# Fitting a helical minibinder to ribosomal protein uL18

The starting design is a 77-residue minibinder that lays two helices against uL18, a protein of the bacterial large ribosomal subunit.

Target: MLKKVSKNTNRQGRHQRVRNKITGTSQRPRLNVYRSLNHIYAQVIDDVAGITLVAASTLDEAIKSQVEASGNQDAAKLVGELVGKRALEKGVSTVTFDRGGYIYHGRVKALADGAREAGLKF

Starting design: HEEEEEEEEIALVKMRVFQRFAPRFQRLEEELDYIERHGLSPRAKRRVRREQERLEREFMREAEREVRRLRRRFARQ

Structure prediction before any mutation:
């Protein structure tokens, strides 16, 4: 479920109602993560153009050859490093991280760490 | 090496296929989150996990089909 932030800019107290979802552009694409039982998937998306600019996952041969298991934090970090490298090669250095509703720990955090180590800013 | 370019294209093809499945994956993740937040039965959780596994297998079959098409194109030059 997309996280909904409801705020009102007028008198509704602490809060202006803002309906947000995380959206990527060509200048600041969205780094999206999906986590399954045995895999993790990352993509960098230009939501305005409706295209995925780069992707990486534990299904990539480059990752499979480096790990014995695809469902752990080491594999997730490699996915992050790979998607980050691919993004930079396409001229993307700054992204908006979309953790897909997952808690920021474990495999999701490891992926983000890898992407930052590759040079992505977020 | 040319394998790097092919693997990048394959990753994009897999992700294009994934995008067709993404709404269904999202709904199942939302169901699982609801079950966990509200402490619903272990049986309900297992059902959703089985649906996730089935959906992922379906996605992988479709992705493999598209990857085979792409690899044939690279083999022809």
């Amino acid at each position: 479920m997309l996280k909904k932030v409801s705020k009102n800019t007028n008198r509704q107290g602490r809060h202006q109602r803002v309906r947000n979802k995380i959206t990527g552009t060509s200048q600041r694409p969205r780094l999206n993560v999906y986590r399954s039982l045995n895999h993790i998937y990352a993509q960098v998306i230009d939501d305005v153009a409706g295209i995925t600019l780069v992707a990486a996952s534990t299904l990539d041969e480059a990752i499979k050859s480096q790990v014995e298991a695809s469902g752990n934090q080491d594999a997730a970090k490699l996915v992050g490093e790979l998607v980050g490298k691919r993004a930079l090669e396409k001229g993307v250095s700054t992204v908006t991280f979309d953790r897909g509703g997952y808690i920021y720990h474990g495999r999701v955090k490891a992926l983000a760490d890898g992407a930052r180590e590759a040079g992505l800013k977020f | 090496h040319e394998e790097e370019e092919e693997e990048e294209e394959i990753a994009l093809v897999k992700m294009r296929v994934f995008q067709r499945f993404a709404p269904r994956f999202q709904r199942l993740e939302e169901e699982l989150d609801y079950i966990e937040r509200h402490g619903l039965s272990p049986r309900a959780k297992r059902r959703v996990r089985r649906e996730q596994e089935r959906l992922e297998r379906e996605f992988m079959r479709e992705a493999e089909r598209e990857v085979r098409r792409l690899r044939r194109r690279f083999a022809r030059q």

Along the binder's first helix, L12 and M15 rest on the target's strands, F18 sits against target Y34 and Y41, and Q19 hydrogen-bonds to target Q43. From the second helix, F59 meets target Y41 and L59, while E56 hydrogen-bonds to target S36 and Y41.

Nothing here has been assayed: all structures and effects on binding are computed. Each design modifies the current lead, initially the starting design, and only improvements carry forward. Replacements always refer to binder residues.

## Design 1

Would you expect A11→N, Q19→L, E30→V and E53→Y to destabilise the complex?

Prediction: Yes, the complex is likely destabilised.

The new N11 leans on target D60 and Y53 on target L37, but leucine at 19 cannot keep the hydrogen bond to target Q43. The binder also shifts, losing the bond from E56 to target Y41. These losses may outweigh the added packing.

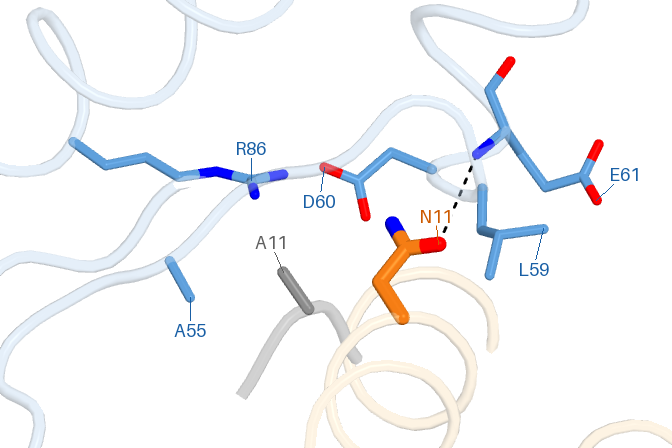
A11→N near target A55, D60 and R86, with the old side chain gray, the new one orange and target residues blue. Dashes in these pictures mark polar contacts in a single prediction; the text follows the consensus of the predictions, so the two can differ.

## Design 2

Would F18→L with E29→F hurt the binder's grip?

Prediction: Yes, it should weaken binding.

F18 touches both target Y34 and Y41, whereas the smaller leucine reaches only Y41. Position 29 also leaves target Y34, in favor of R35. Uncovering that tyrosine is a plausible cost, despite a new salt bridge from binder E30 to target R17.

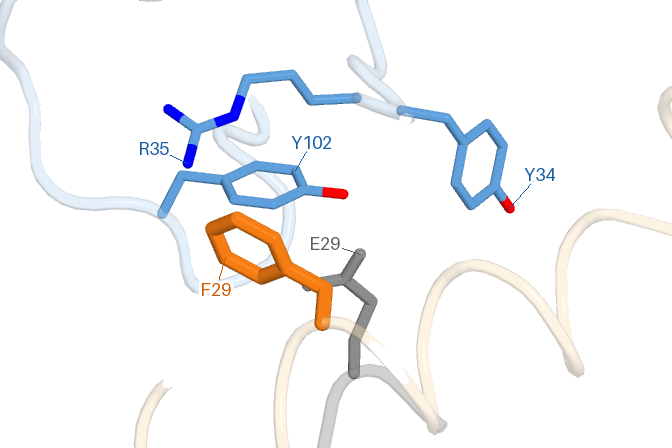
E29→F beside target Y34, R35 and Y102.

## Design 3

Do E8→Y and Q52→I leave binding intact?

Prediction: Yes, modelled binding is essentially untouched.

Tyrosine removes a negative charge beside target E89, hydrogen-bonds to it instead, and reaches target V54 and K90. Binder I52 settles against target L37, while E56 trades its bond to target Y41 for one to N38. The contacts look attractive but bring no clear gain, so neither replacement is kept.

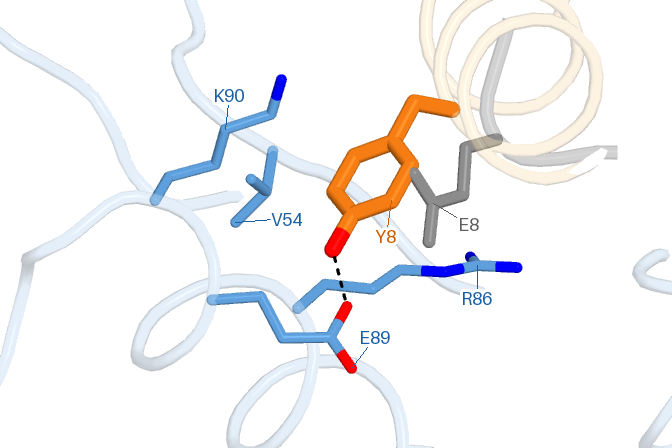
E8→Y among target V54, R86, E89 and K90.

## Design 4

Should we expect E7→R, E8→F, K14→A and F59→W to destabilise the complex?

Prediction: Yes, it is likely less stable.

The binder cannot be placed reliably, so only the old contacts offer clues. Alanine cannot reproduce K14's hydrogen bond to the backbone of target L59, and tryptophan may be too bulky beside target Y41 and L59.

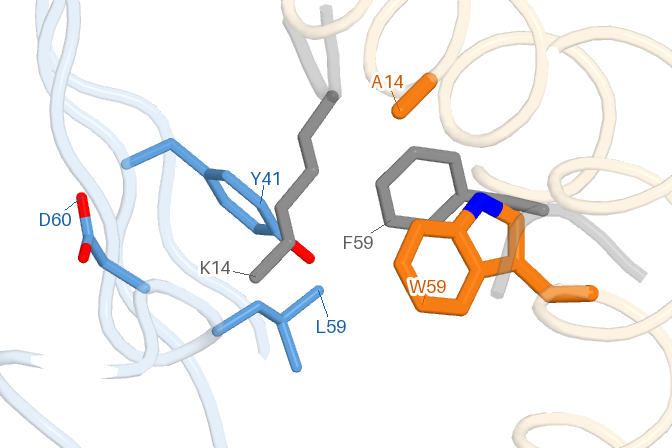
F59→W and K14→A with target Y41, L59 and D60.

## Design 5

Would E7→M and F18→Y loosen the binder's hold?

Prediction: Yes, weaker binding is expected.

Binder E7 only grazes the target, so suspicion falls on position 18, where an added hydroxyl might fit poorly against target Y34 and Y41. With two replacements and no dependable pose, that remains a guess.

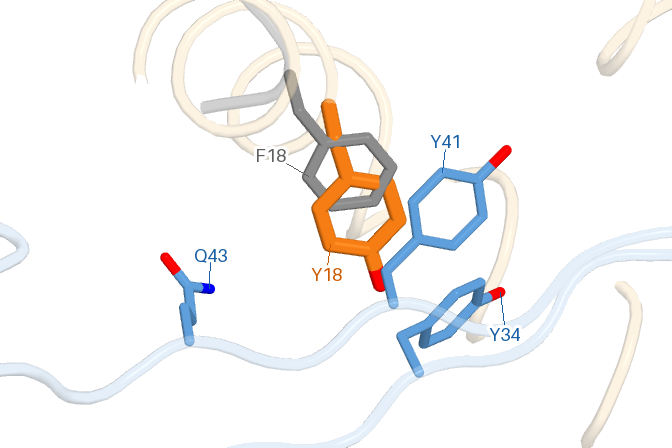
F18→Y beside target Y34, Y41 and Q43.

## Design 6

Does binding stay intact with A11→G and R71→K?

Prediction: No, computed binding is severely impaired.

Both original residues merely brush the target, and the new arrangement is uncertain, so contacts don't explain the drop. Glycine's flexibility may unsettle the first helix, which carries much of the interface.

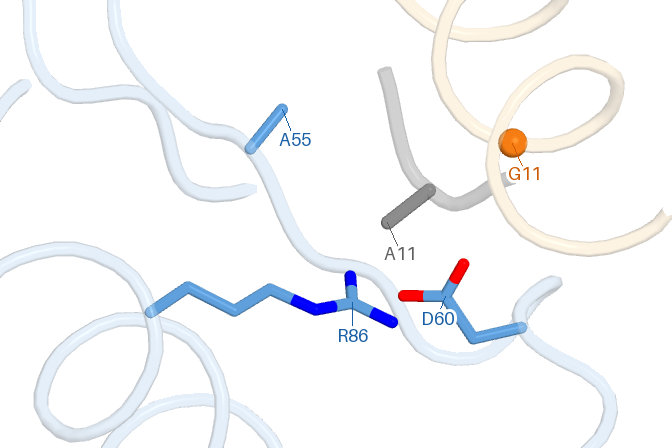
A11→G near target A55, D60 and R86.

## Design 7

Would Q19→T and E30→F make the complex less stable?

Prediction: No, stability likely stays about the same.

The shorter threonine gives up the hydrogen bond to target Q43, suggesting that this bond is dispensable. Position 30 has no lasting partner before or after. The starting design remains the current lead.

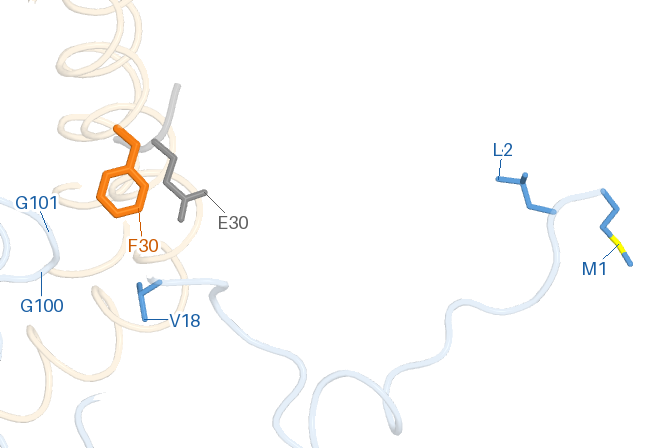
E30→F with target M1, L2, V18, G100 and G101.

## Design 8

Would the variant carrying F18→T and Q19→H lose some grip?

Prediction: Yes, it should bind far more weakly.

No trustworthy pose emerges. Threonine is small, polar and a poor helix former, so it probably cannot stand in for the ring of F18 against target Y34 and Y41. The neighboring histidine may contribute too.

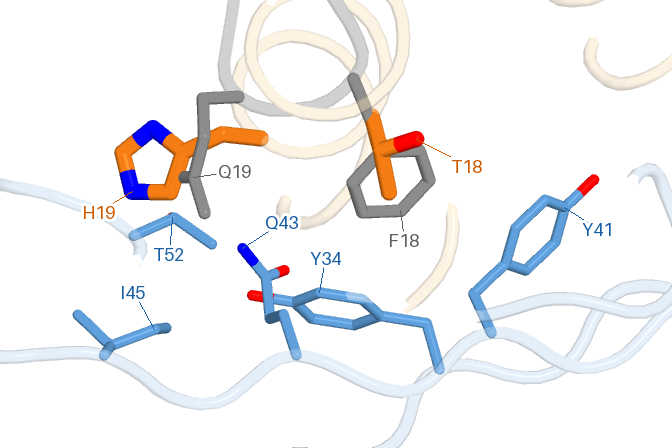
F18→T and Q19→H near target Y34, Y41, Q43 and T52.

## Design 9

Do L12→Q and E29→Q preserve binding?

Prediction: No, modelled binding falls sharply.

In the current lead, L12 covers target T52 and V54, and E29 lies against target Y34 and Y102. A polar amide at 12 may suit that strand surface poorly, although the variant's placement is too uncertain to tell.

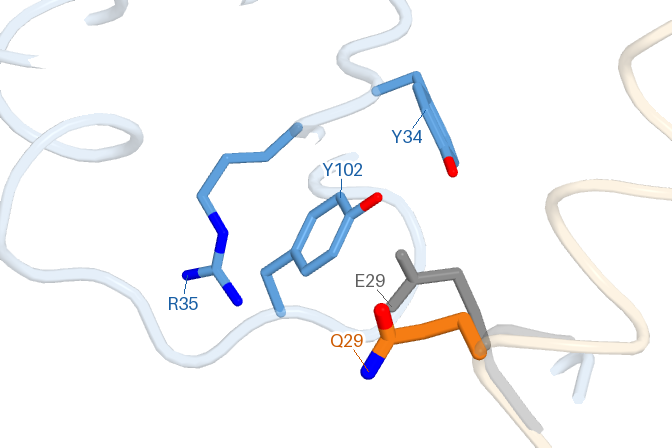
E29→Q, laid onto the earlier design's pose, with target Y34, R35 and Y102.

## Design 10

Would you expect L12→I and M60→V to destabilise the complex?

Prediction: No, it is likely about as stable.

Isoleucine keeps target V54 but lets go of T52. Meanwhile, binder V60 meets target L59 and binder A11 meets target A55. These hydrophobic exchanges seem to balance, and the current lead stands.

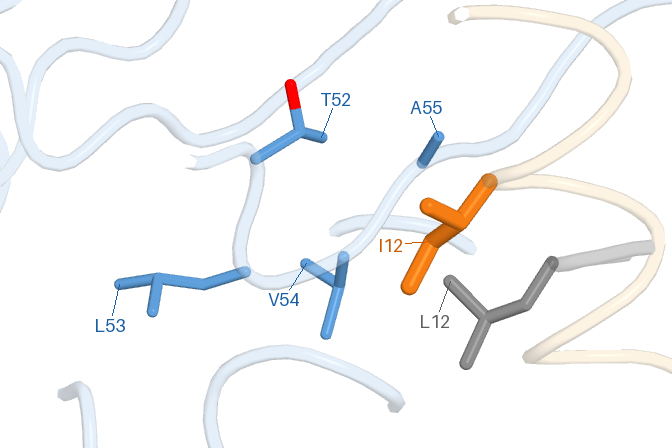
L12→I along target T52, L53, V54 and A55.

## Design 11

Would A11→R, E29→R, E30→N and F59→Y hurt the binder's grip?

Prediction: Yes, binding should weaken.

The new pose is unresolved. Arginines at 11 and 29 could bring positive charge near target R86 and R35, and tyrosine alters the ring facing target Y41. No single replacement can take the blame.

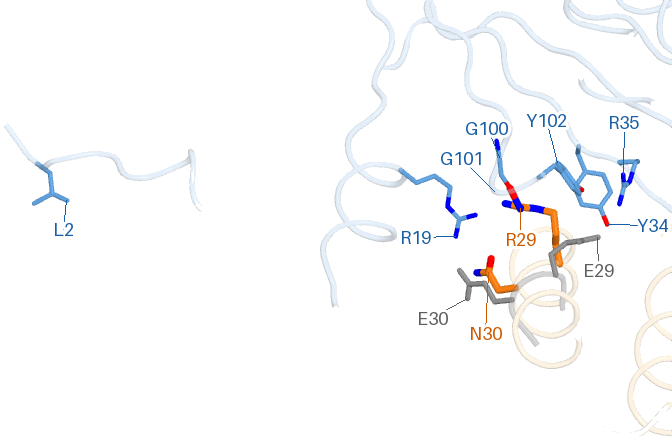
E29→R and E30→N with target R19, Y34, R35 and Y102.

## Design 12

Do E7→H and Q19→H leave binding intact?

Prediction: No, they are expected to impair it.

Binder H19 keeps the hydrogen bond to target Q43 and adds one to T52, while position 7 loses only glancing contacts with target E61 and R86. The contacts don't account for this result; an extra hydrogen bond guarantees little.

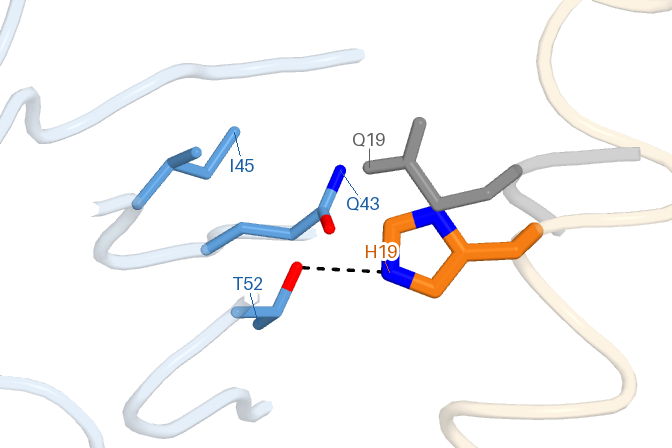
Q19→H beside target Q43, I45 and T52.

## Design 13

Are M15→N and Q19→L likely to destabilise the complex?

Prediction: Yes, computed stability drops.

Binder M15 lies across target Q43 and A55, a surface that short, polar asparagine may cover poorly. Leucine also cannot hydrogen-bond to target Q43. Without a reliable pose, both explanations stay tentative.

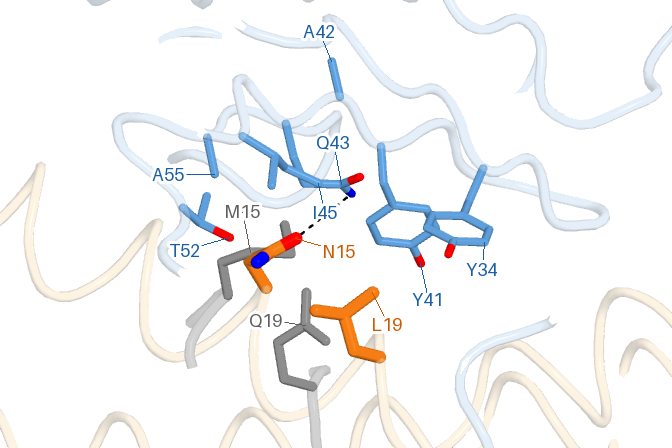
M15→N and Q19→L with target Y34, Y41, Q43 and A55.

## Design 14

Would K14→V, Q26→I, E30→F and R49→L weaken the binder's hold?

Prediction: No, binding should hold steady.

Valine loses the hydrogen bond to the backbone of target L59, perhaps offset by binder A11 settling on target A55. The other replaced positions make no persistent contact either way. The starting design is still the current lead.

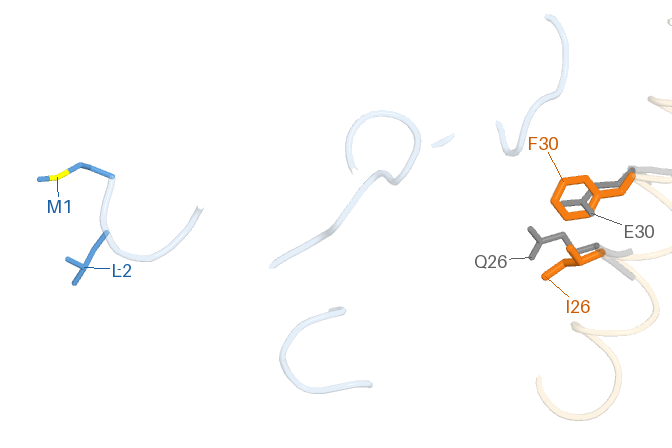
E30→F and Q26→I with target M1 and L2.

## Design 15

Does binding stay intact with F18→W and F59→Q?

Prediction: No, modelled binding is greatly impaired.

Both phenylalanines that contact target Y41 change at once, and the binder finds no convincing placement. Tryptophan may crowd the site beside target Y34, while glutamine removes a ring next to target Y41 and L59.

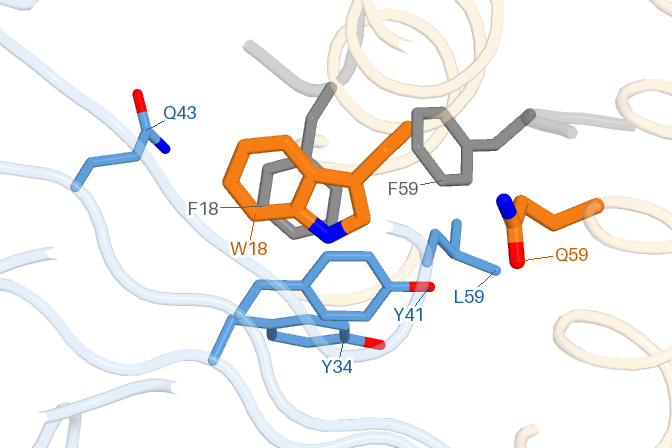
F18→W and F59→Q around target Y34, Y41, Q43 and L59.

## Design 16

Would you expect E29→F, E30→D, R37→E and F59→H to destabilise the complex?

Prediction: No, the complex is likely stabilised, and by a large margin.

Binder H59 keeps a ring against target Y41 and adds a hydrogen bond to it, as E56 loses its own. Binder D30 forms a salt bridge with target R17, and position 29 moves from target Y34 and Y102 to R35 and S36. Binder E37 has no stable partner.

The pose shifts too, bringing M15 onto target Y34 and A42, and F18 onto target R35. Since E29→F also appears in the unsuccessful design 2, the benefit may depend on the combination. All four replacements enter the current lead.

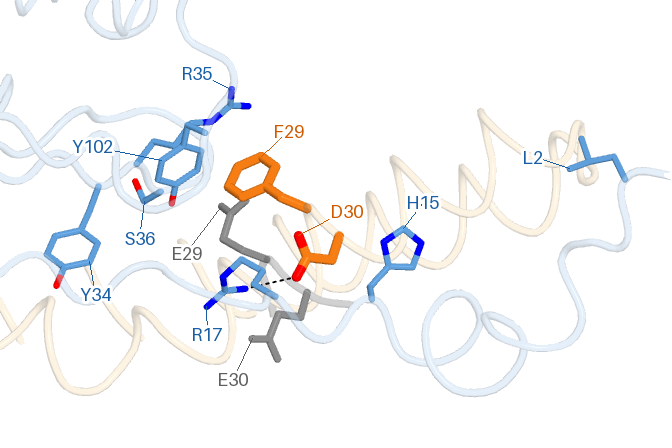
E29→F and E30→D with target R17, Y34, R35, S36 and Y102.

## Design 17

Would Q19→L and I35→A hurt this lead's grip?

Prediction: No, they should improve it.

In the shifted pose, binder Q19 rests against target Y34, and leucine keeps that contact with a nonpolar surface that may suit the ring better. In designs 1 and 13, the same replacement has different companions and removes a hydrogen bond. Binder position 35 stays off the interface, though an indirect effect is possible, and D30 gains contact with target R11. Both replacements are kept.

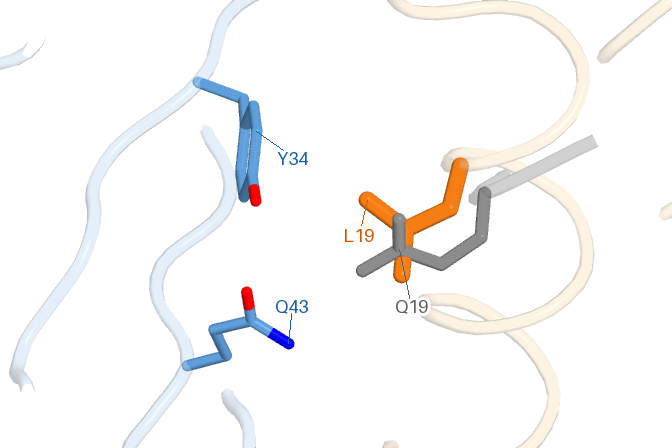
Q19→L beside target Y34 and Q43.

## What uL18 wants from a binder

Design 17 is the best overall, with far better predicted binding than the start and a confidently modelled interface. It carries Q19→L, E29→F, E30→D, I35→A, R37→E and F59→H.

Final design: HEEEEEEEEIALVKMRVFLRFAPRFQRLFDELDYAEEHGLSPRAKRRVRREQERLEREHMREAEREVRRLRRRFARQ

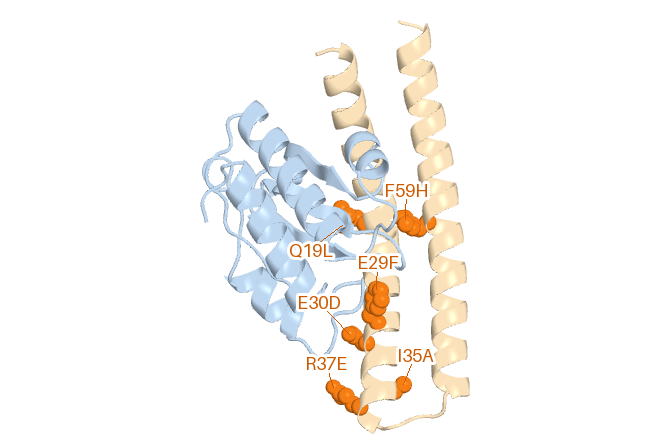
The final complex, with the target pale blue, the binder pale orange and side chains that differ from the start as orange spheres.

The predictions favor a hydrophobic face over the target's strands: leucine or isoleucine at 12 against target V54, with M15 and F18 covering target Y34 and Y41. In the final pose, binder L19 joins them, while F25 and F29 extend the packing along target R35 to L37.

Around that face, they favor well-placed polar groups: histidine at 59 bonding to target Y41, E56 holding the target's S36 to N38 loop, and aspartate at 30 pairing with an arginine, ultimately target R11.

They argue against glycine at 11, polar residues at 12 or 15, and replacing F18, and they show no reward for hydrophobic residues that miss the target. Because every design changes several residues, these preferences are inferred from combinations and may shift with the pose.